# Editing an antibody against ribosomal protein L29

The binder, an antibody Fv, covers a mostly helical surface of the 50S ribosomal protein L29 from Cytophagales, where charged and hydrophobic side chains lie close together. Every structure and outcome here is computed, and none comes from an assay.

Target: MAFETKTKLKIEKRISELKTIQSDYFKTKKSERPSEGLDTAREELNRLKTILANSYRGRENSQEDTDFVNSTFA

Starting binder: VH: QVQLVESGGVVVQPGGSLRLSCAASGFAFKFYFMHWVRQAPGKGLEWVSLINNVGSIIHYSDSVKGRFTISRDNSKNSLYLQMNSLRTEDTALYYCAKNRGTSISSSYLLAWGQGTLVTVSS VL: QSVLTQPPSASGTPGQRVTISCSGSSAKFESYYVNWYQHLPGTAPKLLIYSNNKRPSGVPDRFSGSKSGTSASLAISGLQSEDEADYYCAALLGVRTLVFGGGTKLTVL

In silico complex, binder last:
């Protein structure tokens, strides 16, 4: 199932925000950085990129990822 | 020394409005999802709302949707909850809580404040 | 009414092992991570277990978590009097909301 255009745009906006989080992290003094690093930001970024790539190429997303998108962005 | 300090809890009448604040310190607030969780007298914990690091993702429990508004100001390291159309069942100790990370699917409430008491009664 | 079901109470004597269950009603529960919170009256809740079985820094290894199928479990070995508290499981159900179980009051006899 294809996502609505407005939903895809919200995902793209979130991807941009996650890239900004990564950039801000490295601009922050090491002593002031989140102690858990970027693990959760990277996980979400990779998940959203995969979801969009599948959608763009006509590949089906898992039901778990479809539910995640519809509950978070739709 | 992560600290979260809630304020603004008072006694209000049904139908009234109230704004809660949570002052954050000891961590880089702008990176984290934040949550409100409440506990009514004699009851368990109930999740109320979340907001992501920049305010672009916001969710509410069904019990408060349409009446409560979560917001944040990263320049002030502050989290807010605007509560409108208050009901007696909204009486609770309200906690703000810091998520461990930036993913909604990994929501772990790593640090909590002491809570602020809201009493809705006539 | 909670979609995560916990027994309302549990008890044990010092030194013994106690388990507290947390059951989800959906097959999707199997794919979600469970965390556990300890709540001592008059204090802020404290994260004990995340990602089903991981302990944050500062949590003793006598606290352990596990998950299988639609059920998760918190185990406390070497029970101590200070473990008397309320314990909540939580999970992200439906991917929009963090949901708490109803809580289990643990009494140390």
């Amino acid at each position: 199932m294809a996502f609505e255009t407005k939903t895809k745009l919200k995902i793209e906006k979130r991807i941009s925000e996650l890239k900004t989080i990564q950039s801000d992290y490295f601009k922050t003094k090491k002593s002031e950085r989140p102690s858990e690093g970027l693990d959760t930001a990277r996980e979400e970024l990779n998940r959203l990129k995969t979801i969009l790539a599948n959608s763009y190429r006509g590949r089906e997303n898992s039901q778990e990822d479809t539910d995640f998108v519809n509950s978070t962005f739709a | 020394q992560v600290q979260l300090v809630e304020s603004g809890g008072v006694v209000v009448q049904p139908g009234g409005s109230l704004r809660l604040s949570c002052a954050a310190s000891g961590f880089a607030f702008k990176f984290y999802f934040m949550h409100w969780v409440r506990q009514a007298p004699g009851k368990g914990l109930e999740w109320v709302s979340l907001i992501n690091n920049v305010g672009s993702i916001i969710h509410y429990s069904d019990s408060v949707k349409g009446r409560f508004t979560i917001s944040r100001d990263n320049s002030k390291n502050s989290l807010y909850l605007q509560m409108n159309s208050l009901r007696t069942e909204d009486t609770a100790l309200y906690y703000c809580a810091k998520n461990r990370g930036t993913s909604i699917s990994s929501s772990y409430l790593l640090a909590w404040g002491q809570g602020t008491l809201v009493t809705v009664s006539s | 009414q909670s979609v995560l079901t916990q027994p309302p109470s549990a008890s044990g004597t010092p030194g013994q092992r106690v388990t507290i269950s947390c059951s989800g009603s959906s097959a999707k529960f199997e794919s979600y991570y469970v965390n556990w919170y300890q709540h001592l009256p008059g204090t802020a809740p404290k994260l004990l277990i995340y990602s089903n079985n991981k302990r944050p820094s500062g949590v003793p290894d006598r606290f352990s978590g596990s998950k299988s199928g639609t059920s998760a479990s918190l185990a406390i070995s070497g029970l101590q009097s200070e473990d008397e508290a309320d314990y909540y499981c939580a999970a992200l159900l439906g991917v929009r909301t963090l949901v708490f179980g109803g809580g289990t009051k643990l009494t140390v006899l």

Binder residues carry HC (heavy chain) or LC (light chain), and unprefixed residues are the target's. Numbering is sequential along each chain. Each mutant is made from and compared with the template, the best design so far.

## HC S56->T

HC S56, in CDR-H2, hydrogen-bonds to E17. Does threonine damage the interface? No, predicted binding holds. Threonine keeps the bond and rests against E17, probably substituting well because it retains a hydroxyl. The template stays.

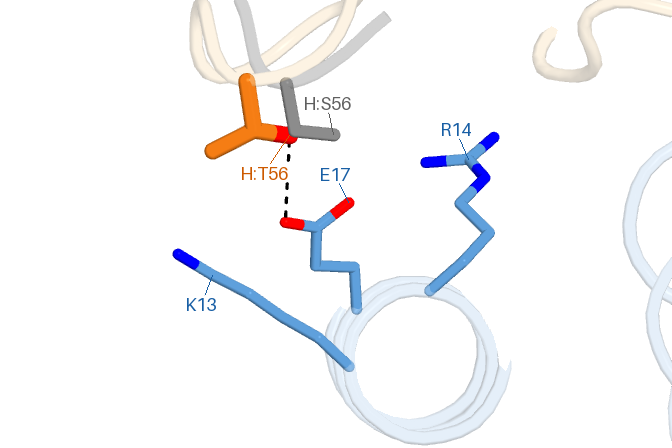
HC S56->T beside K13, R14 and E17, with the old side chain gray, the new one orange and target residues blue. Only one of the repeated predictions is pictured each time, with dashes for its possible hydrogen bonds; only those that persist from model to model count as bonds in the text.

## HC N52->Q/V54->N/K98->N/T102->V

HC N52 grazes R14 and E17, HC V54 leans on E17, HC K98 has no lasting contact, and HC T102 hydrogen-bonds to T40. Do these edits make a weaker binder? Yes, a weaker one in the prediction, with no reliable placement on the target. Valine cannot make threonine's side-chain bond, but no edit can be singled out. All are dropped.

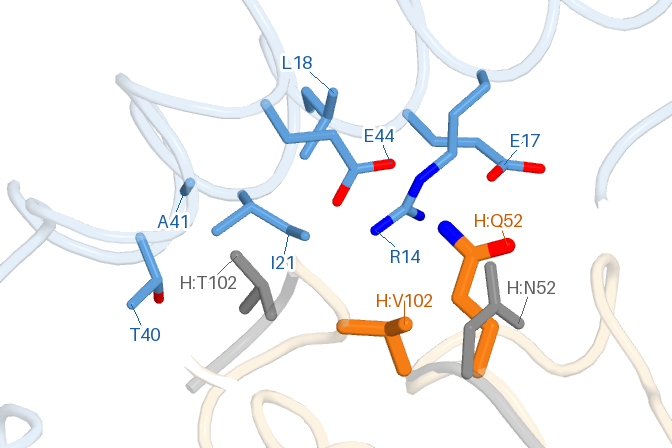
HC T102->V and HC N52->Q laid onto the template's pose, near R14, E17, T40 and A41.

## HC I57->L

HC I57 sits against T72 and F73. Is leucine expected to bind more tightly or more loosely? Neither; it does about as well. It touches the same residues, suggesting that either hydrophobic shape fits. Isoleucine stays.

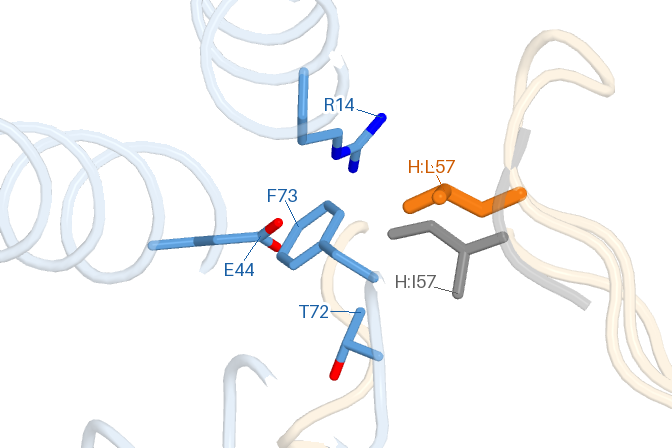
HC I57->L near R14, T72 and F73.

## HC S56->P

Assume proline replaces HC S56, the hydrogen-bond partner of E17. Is binding predicted to drop? Yes, and the binder's position becomes uncertain. Proline has neither a hydroxyl nor a backbone NH to offer E17, and may also distort the loop. It is discarded.

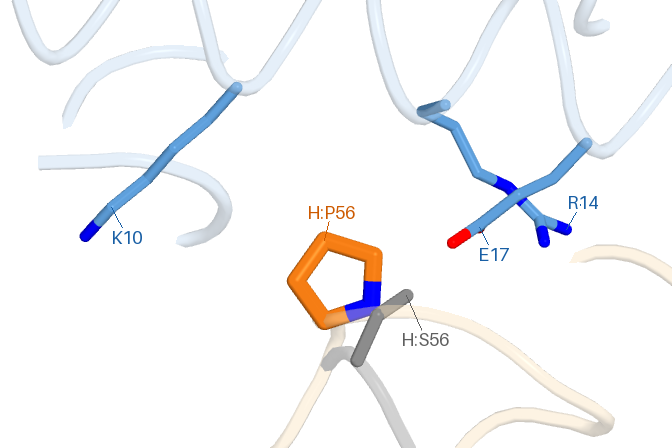
HC S56->P with K10, R14 and E17.

## LC G94->N

LC G94, in CDR-L3, only brushes S71. Is asparagine likely to strengthen binding? No, it is probably neutral. A hydrogen bond to S71 appears, but through the binder's backbone, so the new side chain seems to add little. The template is unchanged.

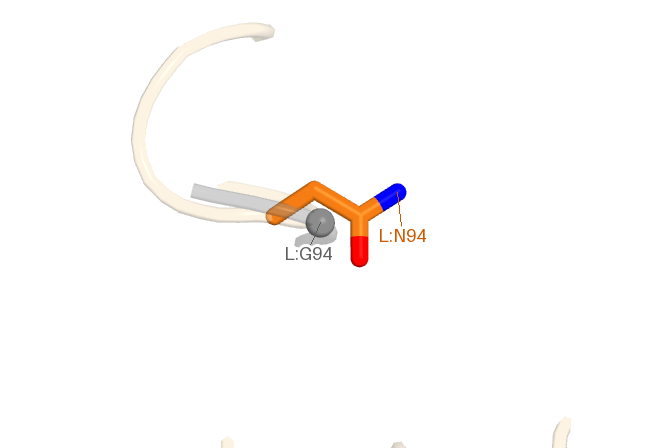
LC G94->N, with no target residue near enough to be drawn.

## LC R96->L

LC R96 lies against S71 and hydrogen-bonds to its backbone. Does leucine render the binder less effective? No, it is modelled as equally effective. Leucine touches T72, while HC H59 picks up a bond to the S71 backbone, perhaps compensating. Arginine stays.

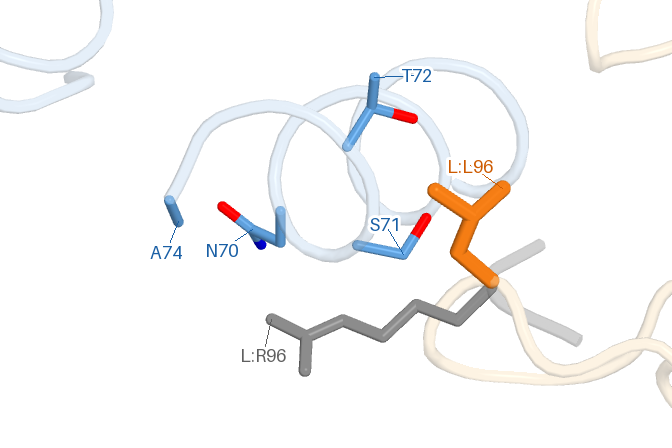
LC R96->L beside S71 and T72.

## HC A28->R/G101->N/I104->R / LC G94->Y

HC I104 rests on F68, while HC A28, HC G101 and LC G94 skim E32, E36 and S71, respectively. Do these edits damage the interface? Yes, predicted binding suffers, and no dependable pose emerges. Putting a charge against F68 could be costly, though the other edits may share the blame. None is kept.

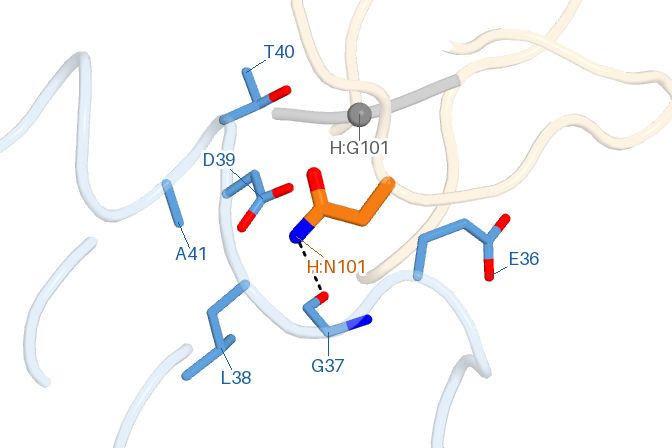
HC G101->N beside the target stretch from E36 to A41.

## HC F33->L/S56->G/S103->R / LC S31->N

HC S56 bonds to E17, HC F33 grazes R14, HC S103 grazes T40 and E44, and LC S31 has no stable partner. Is this mutant a weaker binder? Yes, it is computed to be weaker and is set aside. Losing the HC S56 hydroxyl may contribute, but without a trustworthy pose the cause remains open.

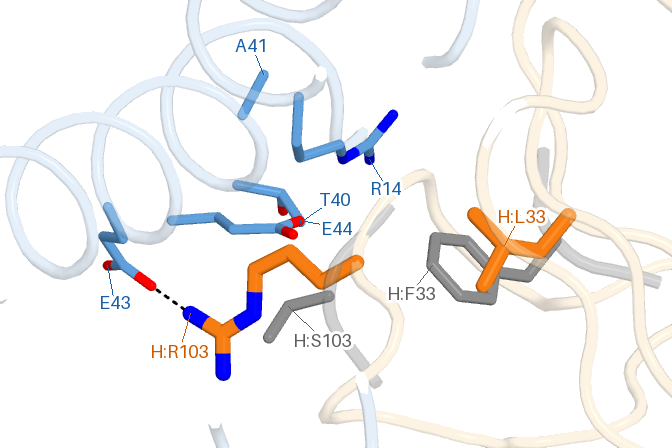
HC S103->R and HC F33->L near R14, T40 and E44.

## HC F31->P/Y32->D/I104->F / LC R96->H

HC F31 nestles among I21, D24, Y25 and P34. HC Y32 also meets P34, HC I104 meets F68, and LC R96 bonds to S71. Tighter or looser? Looser, the prediction says, with the placement in doubt. Stripping both rings from a largely hydrophobic patch is a plausible cause, though not an isolated one. The template stands.

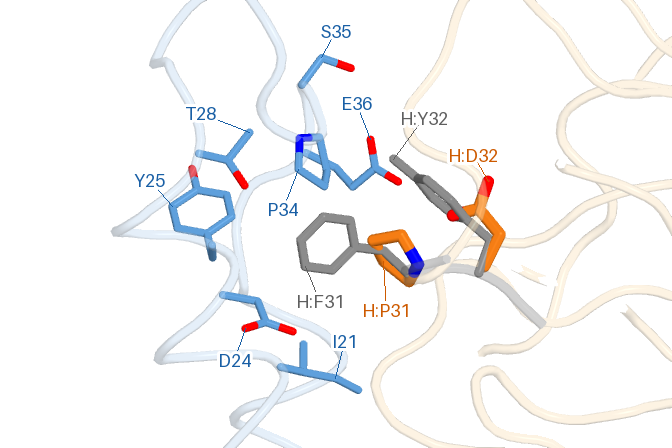
HC F31->P and HC Y32->D laid onto the template's pose, near I21, D24, Y25 and P34.

## LC R96->F

Suppose phenylalanine replaces LC R96, which bonds to the S71 backbone. Is binding predicted to drop? No, it stays level. The ring touches S71 without that bond. Together with leucine, this suggests arginine's charge is dispensable here. The edit is not adopted.

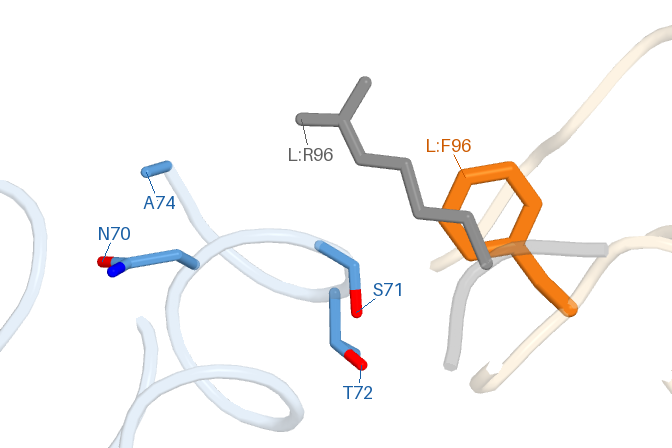
LC R96->F next to S71 and T72.

## HC N53->D

HC N53 hydrogen-bonds to R14 and touches I21. Is aspartate likely to strengthen binding? Yes, likely. It keeps the I21 contact and forms a salt bridge with R14. That pairing apparently outweighs the like charge of nearby E17 and the loss of LC R96's bond to S71. This mutant becomes the template.

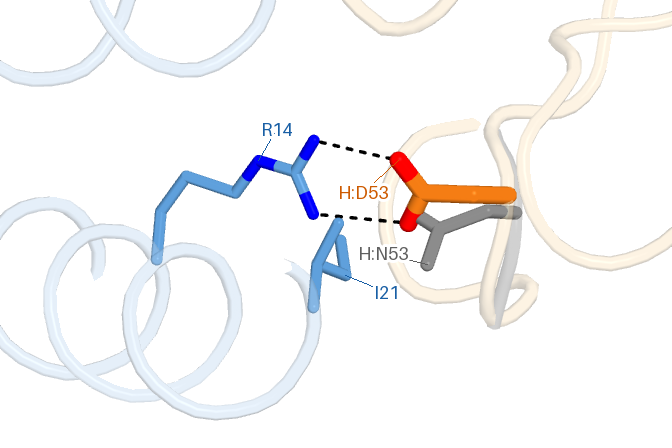
HC N53->D with R14 and I21.

## HC S105->E

HC S105, in CDR-H3, scarcely reaches R47. Does glutamate make the binder less effective? No, equally effective by the prediction. It forms a salt bridge with R47 and touches F68, yet gains nothing, perhaps because pairing these charges only repays the cost of shedding their water. Serine stays.

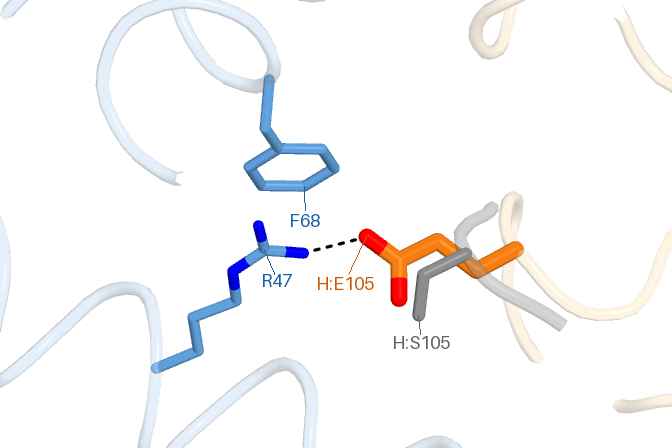
HC S105->E with R47 and F68.

## HC N52->S/D53->Q/V54->A/S105->T

HC D53 pairs with R14 and touches I21, and HC V54 leans on E17. HC N52 skims R14 and E17, and HC S105 skims R47. Do these edits damage the interface? No, predicted binding improves greatly, and the mutant becomes the template.

HC S52 and the backbone of HC A54 now hydrogen-bond to E17. HC Q53 bonds to R14 and keeps I21, while HC T105 only grazes F68. Elsewhere, HC K30 gains a salt bridge with D24 and HC F33 meets R14, though HC T102 loses a bond to A41. Smaller neighbors and a neutral HC position 53 may let CDR-H2 settle around E17, but the credit belongs to the group.

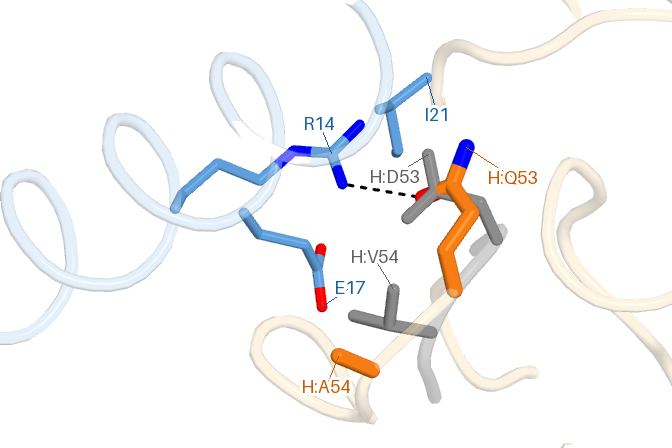
HC D53->Q and HC V54->A beside R14, E17 and I21.

## HC S103->G

In this template, HC S103 touches T40 and hydrogen-bonds to E44. Does glycine make a weaker binder? Not weaker, just equivalent in the model. Its backbone bonds to T40 and HC T102 gains contact with L38, possibly offsetting the lost E44 bond. The template is retained.

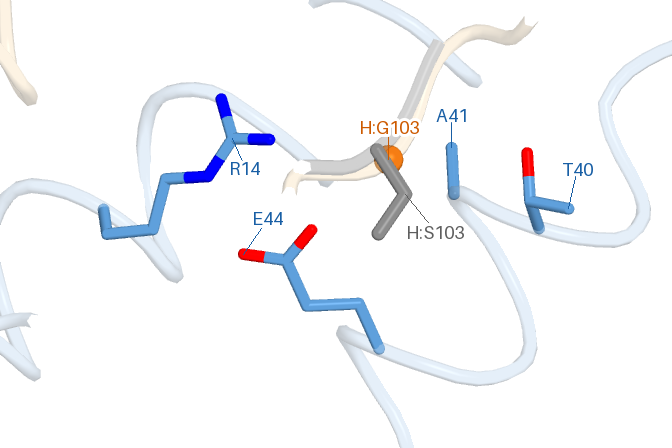
HC S103->G near T40, A41 and E44.

## HC G101->F

HC G101, in CDR-H3, makes only glancing contact with E36. Is phenylalanine expected to bind more tightly or more loosely? More tightly, and it is carried forward. It fits among I21, Y25, P34, E36 and L38, and its backbone bonds to E36. HC I104 gains T72, while HC S103 loses T40 and E44, and LC V95 loses F68. The ring probably fills hydrophobic space that glycine leaves empty.

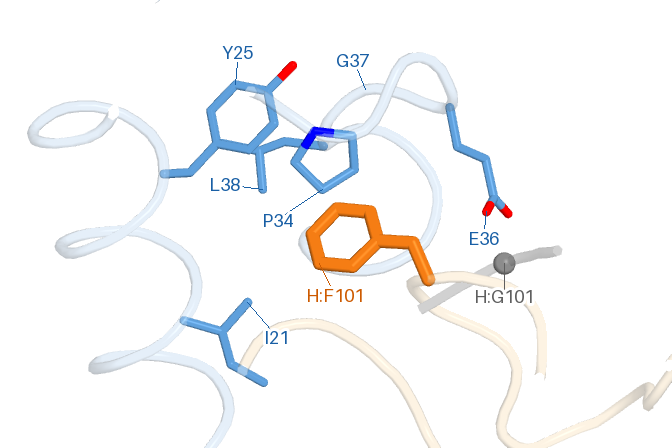
HC G101->F among I21, Y25, P34, E36 and L38.

## HC Y32->N

HC Y32, in CDR-H1, lies against P34. If asparagine takes its place, is binding predicted to drop? Yes. Asparagine makes no lasting contact, HC F31 loses T28, and HC F101 loses its backbone bond to E36. The tyrosine ring seems both to cover P34 and to brace its neighbors, and it stays.

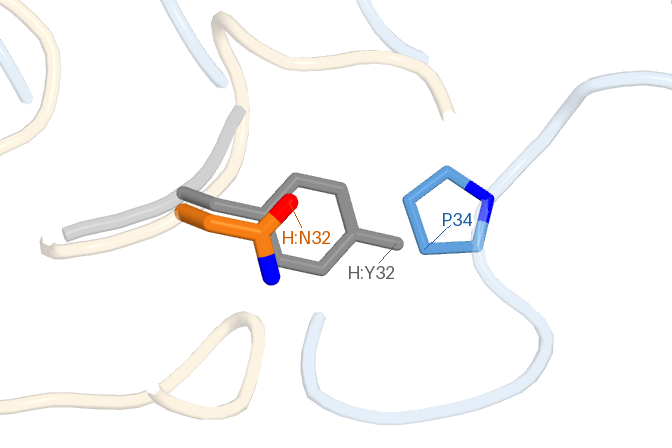
HC Y32->N beside P34.

## HC S52->N/Q53->N/I104->P / LC L92->F

HC S52 bonds to E17, HC Q53 bonds to R14 and touches E17 and I21, and HC I104 rests on F68 and T72. LC L92 has no steady partner. Are these edits likely to strengthen binding? No, they probably weaken it greatly, and are dropped.

The asparagines keep the side-chain bonds, but the backbones of HC A54 and HC G55 let go of E17. HC P104 hardly reaches F68, and LC F92 still finds no partner. A displaced CDR-H2, lost hydrophobic contact, or both could be responsible.

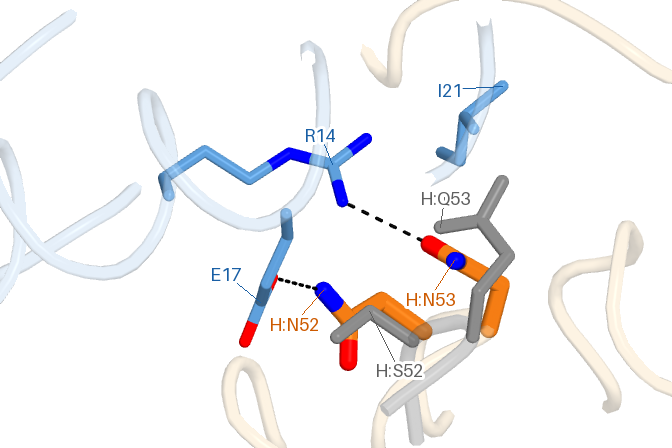
HC Q53->N and HC S52->N near R14, E17 and I21.

## HC S52->A

HC S52 offers its hydroxyl to E17. Does alanine render the binder less effective? No, it is predicted to be equally effective. The bond disappears, while LC V95 and LC R96 gain contacts with S71. Small size may matter more here than the hydroxyl. Serine stays.

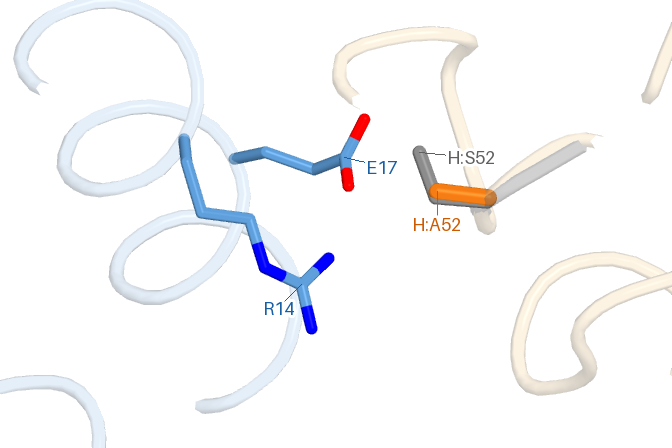
HC S52->A near R14 and E17.

## What this target wants

The best design carries HC N52->S/N53->Q/V54->A/G101->F/S105->T. It is predicted to bind far better than the start, with a confidently modelled interface.

Final binder: VH: QVQLVESGGVVVQPGGSLRLSCAASGFAFKFYFMHWVRQAPGKGLEWVSLISQAGSIIHYSDSVKGRFTISRDNSKNSLYLQMNSLRTEDTALYYCAKNRFTSITSSYLLAWGQGTLVTVSS VL: QSVLTQPPSASGTPGQRVTISCSGSSAKFESYYVNWYQHLPGTAPKLLIYSNNKRPSGVPDRFSGSKSGTSASLAISGLQSEDEADYYCAALLGVRTLVFGGGTKLTVL

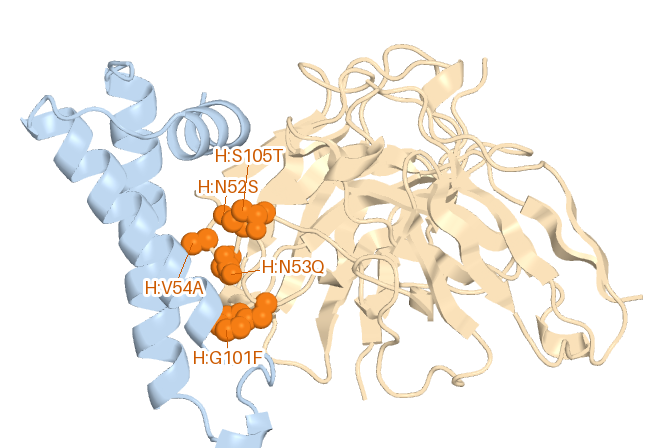
The final complex, with the target pale blue, the binder pale orange and side chains that differ from the start as orange spheres.

The predictions favor aromatic rings at HC positions 31, 32 and 101, covering the patch formed by I21, Y25, P34 and L38. Single edits support the rings at HC Y32 and HC F101; the case for HC F31 rests mainly on its contacts.

Around R14 and E17, they favor a compact CDR-H2 rich in hydrogen bonds: small residues at HC positions 52 and 54, glutamine at 53, and serine or threonine at 56. Aspartate at HC position 53 beats asparagine, but the best combination is neutral there. HC K30 and HC R100 add salt bridges with D24 and E36.

Near F68, T72 and F73, the favored design has aliphatic side chains at HC positions 57 and 104, although the latter is never changed alone. LC positions 94 and 96 accept the single edits tried without benefit.

The predictions argue against proline at HC position 56 and against trading the HC Y32 ring for a small polar group. They also caution against assuming that every new salt bridge or hydrogen bond improves binding.